Biochemist: This site on a bacterial DUF2442 domain-containing protein mixes acidic and hydrophobic side chains, mostly in loops. How does an antibody cover the oily groups without stranding charges away from water?

Target: MFLHITAARYIDNYKVEVQFNNGRKGIADLAEVIKGPIFETLTDKNYFLLLKIDPDLETITWPNGIDIAPEYVYFQAFKNDPQLQDQFKTWGYVF

Starting antibody Fv: VH: QVQLVQSGAEVKKPGASVKVSCKAFGYTFTSYVIHWVRQAPGQGLEWVGWIRTYSGHTNYAQKFQGRVTMTRDTSISTAYMELSRLRSDDTAVYYCARDRVYPSRFNIWGQGTMVTVSS VL: DIQMTQSPSSVSASVGDRVTIACRASESISSRLNWYQQRPGKAPQLLIYARKKLQSGVPSRFSGSGSGTDFTLTINSLQPEDFATYYCQQYVNLRWTFGGGTKLEIK

In silico complex, binder last:
Amino acid sequence: MFLHITAARYIDNYKVEVQFNNGRKGIADLAEVIKGPIFETLTDKNYFLLLKIDPDLETITWPNGIDIAPEYVYFQAFKNDPQLQDQFKTWGYVF
Amino acid sequence: QVQLVQSGAEVKKPGASVKVSCKAFGYTFTSYVIHWVRQAPGQGLEWVGWIRTYSGHTNYAQKFQGRVTMTRDTSISTAYMELSRLRSDDTAVYYCARDRVYPSRFNIWGQGTMVTVSS
Amino acid sequence: DIQMTQSPSSVSASVGDRVTIACRASESISSRLNWYQQRPGKAPQLLIYARKKLQSGVPSRFSGSGSGTDFTLTINSLQPEDFATYYCQQYVNLRWTFGGGTKLEIK
């Protein structure tokens, strides 16, 4: 089964509480997502909080069409979980 | 103008290696992933692998594991694919393509590099 | 890896016809499916992403549908420039596979 986000809720700053189709729930700090120029609009917290789940993409989206991979959100939510490190290496998020 | 420009055609003998370059123009190179896709004459598209240009991390299709190396030089916005121990069935056009990863879409492609492997 | 099967492998049609191309995944890929067009001698071009979303600049005569394992590209009112080869592509688990292609030829 591939990974997708089933629910998302803004917490504060750039943090989002997310639930995945594998039953896990966690808090993802998406501050790193705003580093690239494509994500510059998201640095405005009033814009960031407009996030929604797109039912076709099954991930977090914003009104201007910016979206984010469910795998990246999962990585940010659980990056310290020792059981997931091999998966994160496979996805290219860690060495 | 956003574009990917690849190095020129190569003719190689079996057992040699080839390194194809893909230079990015008109966008922030490190904000996107570069994929490599090949197409043998008269055949379909075959995914070779990708490189995250920011970190240098790679992922290769199983078929190419152990023979392909993808690298990049961020100072010149260029990605590379090197394929070793060439065989005649590696004869193909090799494309690079830009992808923002999610939703995945290869919306910018290089012009392709013909690699011919013959005795 | 997920196998993508396209059908038919080729189809002959006339300008103005409606054509439907099928793509089947060996397991569910939800909506993580793209369609590409490749004209002879050219690099592929993105037509449809996320199953049904039209890439910018793509005419509205192209549409995508389906879900799970069975997907369809439809071209309404074929134009001369539509005679090309079409590929589906999946990207579940950050790995990519293409279908075998469907060649659309003038009748």

Structural biologist: Every structure and binding outcome here comes from computed complexes, and none is measured. Binder residues are labelled HC or LC, for heavy or light chain, and unlabelled residues are the target's. Numbering is sequential along each chain. Each round modifies the best design so far, the reference.

Biochemist: Is LC N93G/L94G predicted to strengthen or weaken binding?

Structural biologist: It is predicted to weaken it. CDR-L3 loses two side chains, but neither this variant nor the starting design can be placed reliably on the target, so contacts offer no explanation.

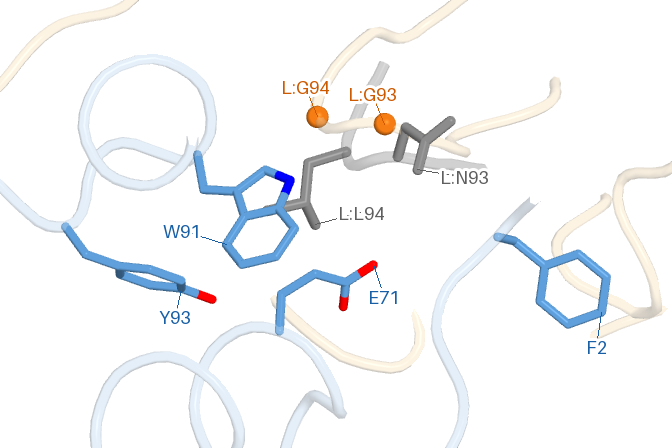
LC N93G/L94G near Phe2, Glu71, Trp91 and Tyr93, with old side chains gray, new ones orange and target residues blue. Only one of the repeated predictions is pictured each time, with dashes for its possible hydrogen bonds; the text goes by what most predictions agree on, which may be fewer bonds.

Biochemist: How does HC Y102F with LC S28W/Y91F compare?

Structural biologist: It probably outperforms the reference, and replaces it. A well-defined complex appears, with HC Phe102 in CDR-H3 nestled against Leu57, Thr59, Asp67, Ile68, Ala69 and Pro70. LC Trp28 only grazes Phe2, and LC Phe91 makes no lasting contact. Dropping the hydroxyl may make the HC ring easier to bury, though the three mutations cannot be separated.

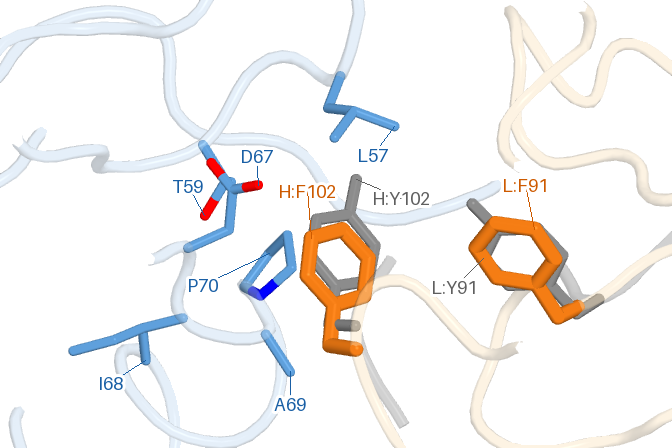
HC Y102F and LC Y91F, with Leu57, Thr59 and Asp67 through Pro70.

Biochemist: Would LC I29V/R32K bind less well?

Structural biologist: Yes, far less well, by prediction. LC Arg32 lies against Phe2 and hydrogen-bonds to the Leu3 and Leu57 backbones, while LC Ile29 hardly reaches Phe2. The variant has no reliable placement. Lysine may be unable to reproduce the bridging of arginine's broad guanidinium group.

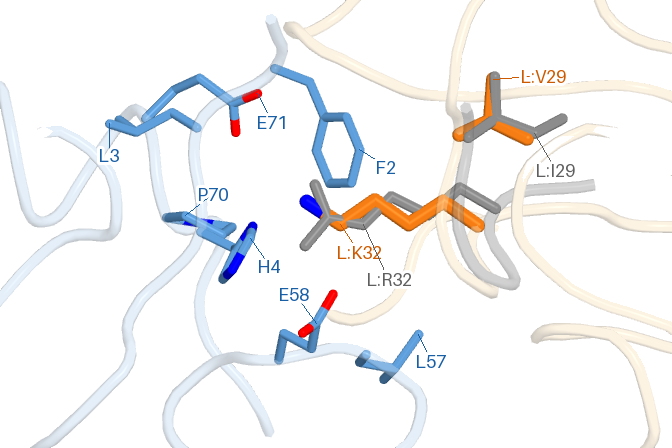
LC I29V/R32K near Phe2, Leu3 and Leu57.

Biochemist: With HC R52Y/H57Y and LC S30N, would the binder hold more firmly?

Structural biologist: No, the expected hold is much weaker. HC Arg52 bonds to the Trp91 and Gly92 backbones, HC His57 rests on Gly92, Val94 and Phe95, and LC Ser30 meets Phe2. No convincing complex remains afterward, perhaps because tyrosines fit poorly against this stretch of backbone.

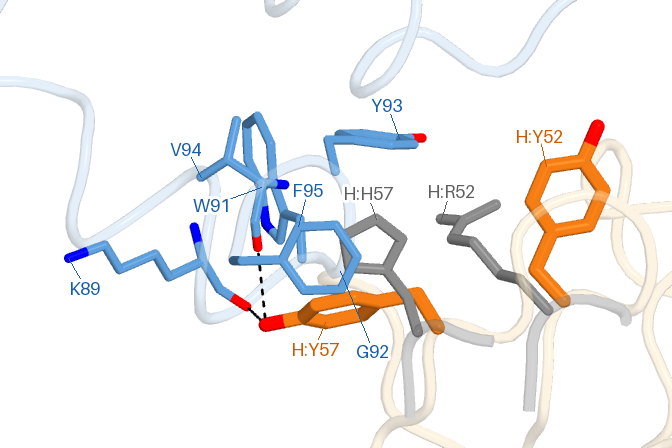
HC R52Y/H57Y beside Trp91 through Phe95.

Biochemist: How does LC N93L alter the interaction?

Structural biologist: The predicted interaction is diminished. Both side chains contact Phe2, so extra hydrophobicity apparently buys nothing. LC Leu94 loses Tyr93 while HC Arg52 gains packing on Gly92, leaving the cause unclear.

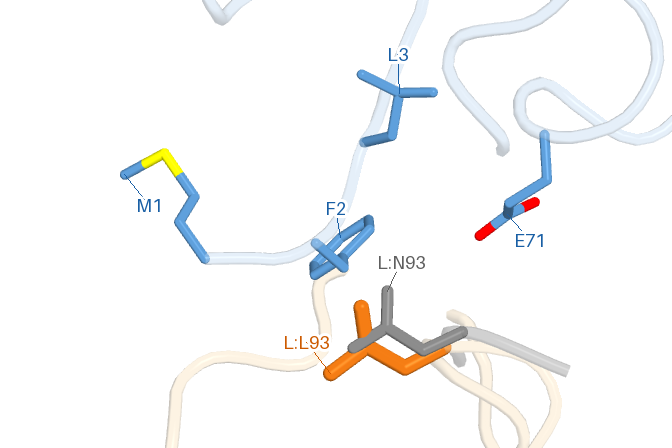
LC N93L near Met1, Phe2, Leu3 and Glu71.

Biochemist: Does LC A50Y strengthen or weaken predicted binding?

Structural biologist: It weakens it greatly in the model. LC Ala50 in CDR-L2 just brushes Asp56 and Leu57, and with tyrosine the docking becomes uncertain. There is probably too little room for a ring.

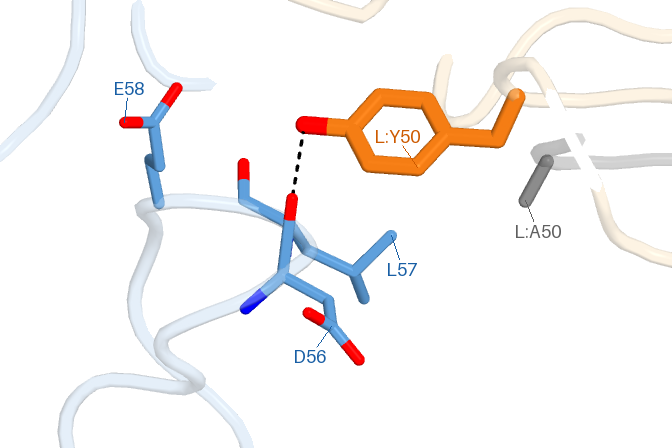
LC A50Y beside Asp56, Leu57 and Glu58.

Biochemist: How does LC R51H measure up?

Structural biologist: It probably matches the reference, which stays. A salt bridge to Asp56 dwindles to a glancing touch. Elsewhere, LC Arg32 gains packing on Leu57 and HC Tyr32 loses Ile38. This bridge seems dispensable, or its loss is offset.

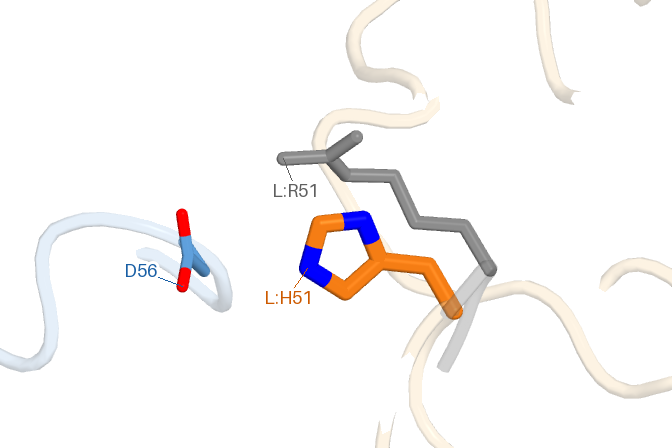
LC R51H beside Asp56.

Biochemist: Would HC F102Y with LC L94G bind less well?

Structural biologist: Yes, predicted binding falls sharply, and no trustworthy arrangement remains. The hydroxyl returns to the ring lodged between Leu57 and Pro70, and the leucine covering Glu71, Trp91 and Tyr93 disappears. Either burying a polar group or losing that cover could be responsible.

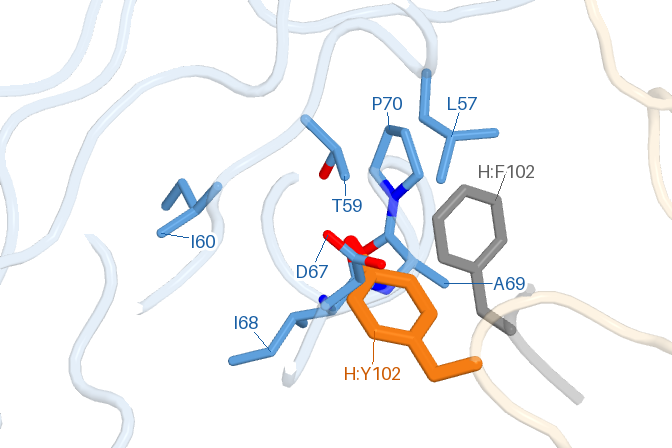
HC F102Y, laid onto the earlier design's pose, among Leu57, Thr59 and Asp67 through Pro70.

Biochemist: Would HC Y32L/H57F with LC K52Y give a firmer hold?

Structural biologist: No, a far looser one is predicted. In the reference, HC Tyr32 contacts Ile38, HC His57 lies along the target's tail, and LC Lys52 skims Asp56. The variant cannot be positioned confidently. Both aromatic replacements of HC His57 fare badly, suggesting that its imidazole matters, but each comes with other mutations.

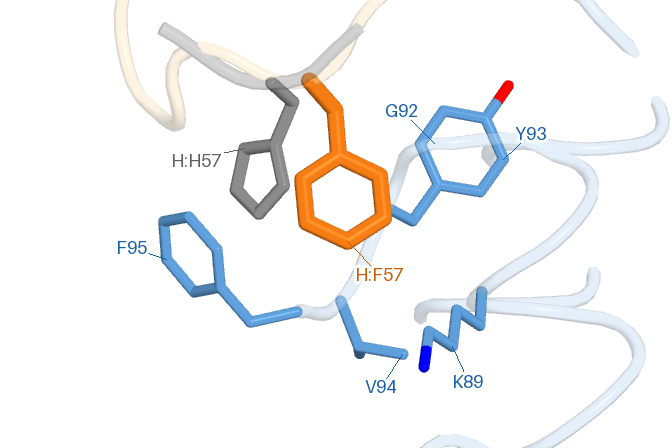
HC H57F near Gly92, Val94 and Phe95.

Biochemist: What does LC K53R do to the interaction?

Structural biologist: The computed interaction is enhanced, and this becomes the reference. Lysine scarcely reaches Leu57, whereas arginine lies against it and forms salt bridges with Asp54, Asp56 and Asp67. The charge is unchanged, so the gain likely reflects arginine's reach and its ability to engage several carboxylates.

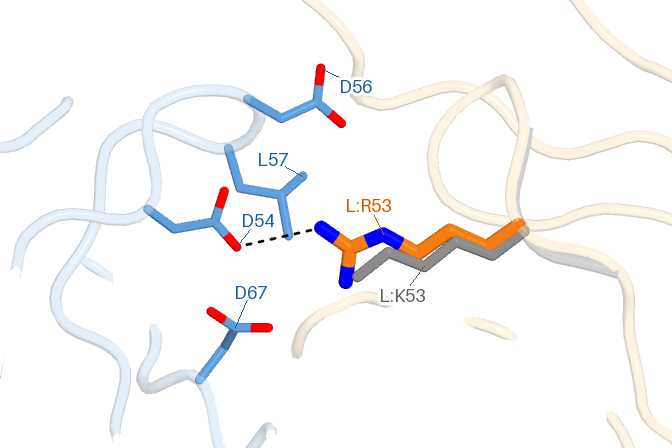
LC K53R among Asp54, Asp56, Leu57 and Asp67.

Biochemist: Is HC N59L with LC S31K expected to strengthen or weaken binding?

Structural biologist: It is expected to weaken it severely. HC Leu59 cannot keep asparagine's hydrogen bond to the Thr90 backbone. LC Lys31 trades serine's bonds to the Asp56 backbone and side chain for a bond to the Pro55 backbone. Added positive charge apparently cannot compensate.

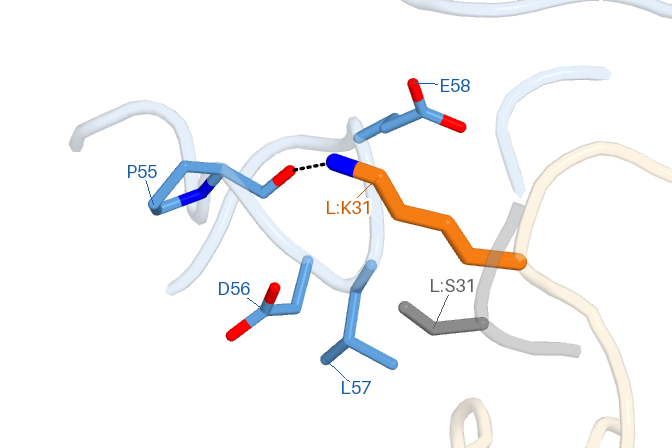
LC S31K beside Pro55 and Asp56.

Biochemist: How does HC V33I with LC N93Y fare?

Structural biologist: It probably outperforms the reference, and both mutations carry forward. LC Tyr93 packs against Met1 and Phe2 and hydrogen-bonds to both backbones, although the position's backbone bond to Glu71 goes and LC Leu94 loses Glu71 and Tyr93. Tyrosine offers a ring and a polar tip, which leucine lacks. HC position 33 has no persistent contact either way, but could help indirectly.

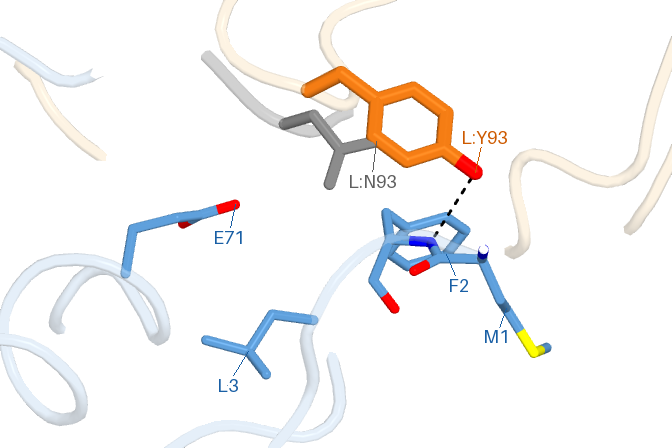
LC N93Y near Met1, Phe2 and Glu71.

Biochemist: Would HC V101G bind less well?

Structural biologist: No, it is predicted to bind better, and becomes the reference. Neither residue touches the target consistently, so contacts do not explain this. Glycine might let CDR-H3 bend more comfortably beside HC Phe102.

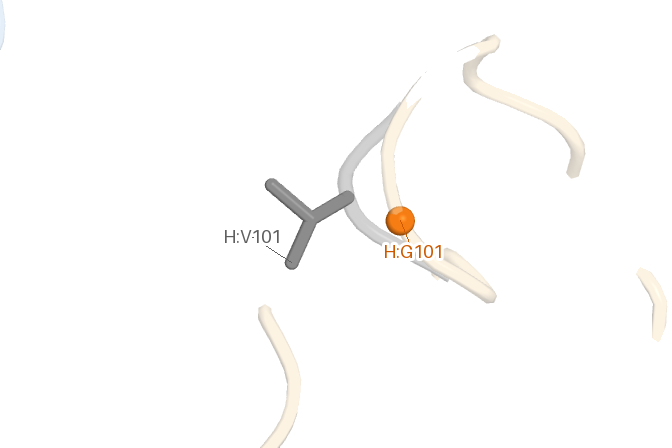
HC V101G, with no target residue close enough to draw.

Biochemist: With HC S55I and LC V92S, would the grip be firmer?

Structural biologist: No, the modelled grip is far weaker. HC Ile55 makes fuller contact with Phe95, and LC Ser92 still meets Phe2, with less nonpolar surface than valine. LC Arg32 swaps its Leu57 backbone bond for a Glu71 salt bridge, and LC Tyr93 loses its Met1 bond. The cost may lie around the target's amino terminus, though either mutation could contribute.

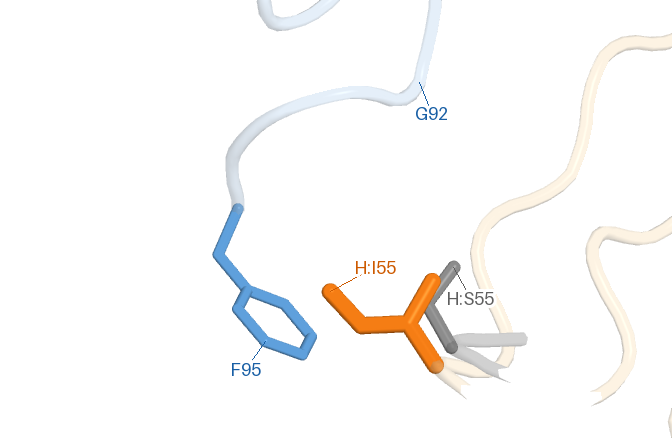
HC S55I near Gly92 and Phe95.

Biochemist: How does HC R52Q change the interaction?

Structural biologist: The predicted interaction is greatly diminished. Arginine bonds to the Trp91 and Gly92 backbones and presses against Gly92 and Tyr93, while glutamine keeps only the Gly92 bond. Contacts elsewhere with Ile38, Asp67 and Val94 also vanish, suggesting that this CDR-H2 arginine steadies the wider interface.

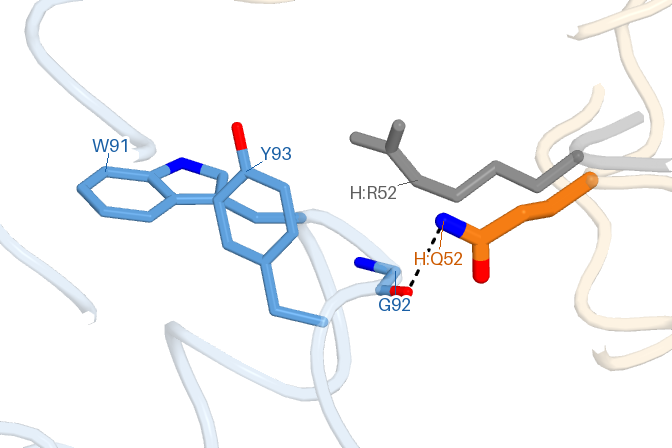
HC R52Q beside Trp91, Gly92 and Tyr93.

Biochemist: Is HC P103Y predicted to strengthen or weaken binding?

Structural biologist: It is predicted to weaken it substantially. Proline sits on Leu57 and Asp67. Tyrosine bonds to Asp67 through its backbone and covers Ile68, Ala69 and Pro70, while HC Phe102 leaves Leu57 and Thr59 and picks up the target's Val33 and Phe39. The new ring seems to displace its neighbour.

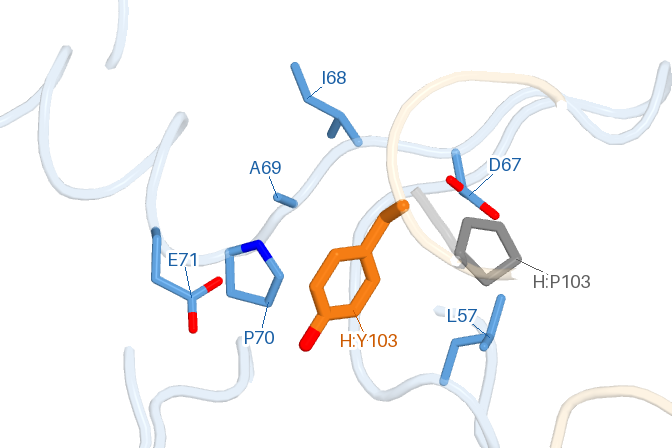
HC P103Y near Leu57 and Asp67 through Glu71.

Biochemist: How does HC F102M compare with the reference?

Structural biologist: It probably underperforms by a wide margin. Of phenylalanine's partners, methionine retains only Asp67, turning instead toward Ile38 and Phe39. This pocket appears to need a flat, rigid shape as well as hydrophobicity.

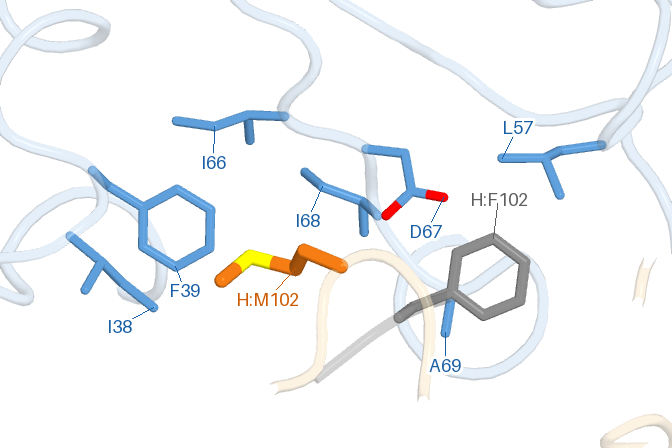
HC F102M among Ile38, Phe39, Leu57 and Asp67.

Biochemist: Would HC Y32W/N59S with LC S30G hold more firmly?

Structural biologist: No, about as firmly by prediction, so the reference stays. HC Trp32 keeps Ile38 and adds Pro37, HC Ser59 loses a faint Thr90 contact, and LC Gly30 retreats from Phe2. LC Arg32 again exchanges its Leu57 bond for Glu71. Small gains and losses may cancel.

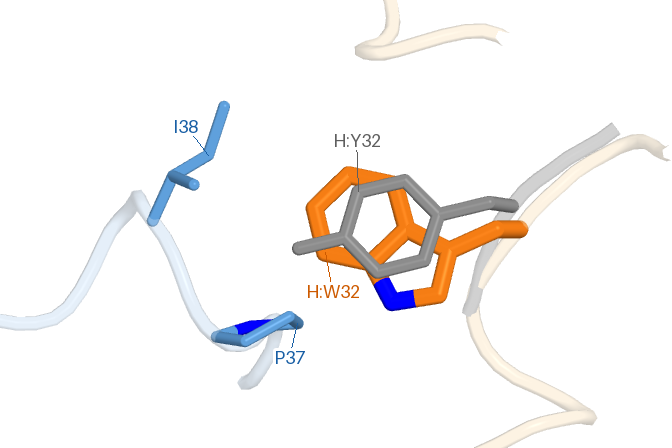
HC Y32W beside Pro37 and Ile38.

Biochemist: Which design is best overall?

Structural biologist: The one carrying HC V33I/V101G/Y102F and LC S28W/K53R/Y91F/N93Y. Its interface is confidently modelled, and its predicted binding is far better than the starting design's.

Sequence: VH: QVQLVQSGAEVKKPGASVKVSCKAFGYTFTSYIIHWVRQAPGQGLEWVGWIRTYSGHTNYAQKFQGRVTMTRDTSISTAYMELSRLRSDDTAVYYCARDRGFPSRFNIWGQGTMVTVSS VL: DIQMTQSPSSVSASVGDRVTIACRASEWISSRLNWYQQRPGKAPQLLIYARKRLQSGVPSRFSGSGSGTDFTLTINSLQPEDFATYYCQQFVYLRWTFGGGTKLEIK

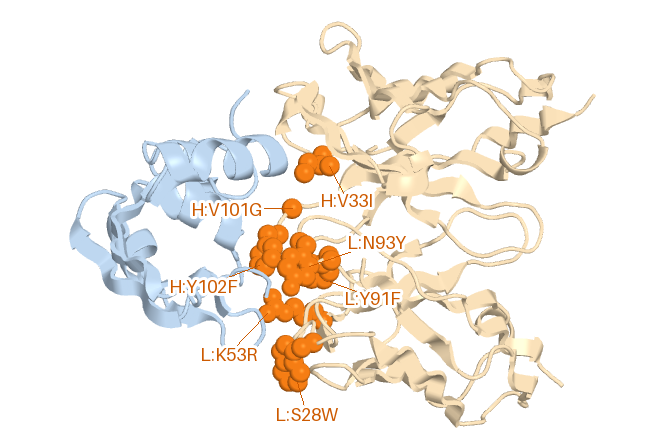
The whole final complex, with the target pale blue, the binder pale orange and side chains that differ from the start as orange spheres.

Biochemist: So what does this target want from a binder?

Structural biologist: The predictions favor phenylalanine at HC 102, in the pocket lined by Leu57, Thr59 and Asp67 through Pro70, flanked by glycine and proline. They favor arginine at LC 53 for the aspartate cluster and at HC 52 for the tail's backbone. HC His57, LC Ser31 and LC Arg32 add backbone hydrogen bonds, and LC Tyr93 covers Met1 and Phe2, though support for these comes from combined mutations.

They disfavor bulky rings at LC 50 and HC 103, flexible methionine at HC 102, leucine at LC 93, and a shorter, neutral side chain at HC 52. LC 51 tolerates losing its salt bridge, so a charge's placement seems to matter more than its mere presence.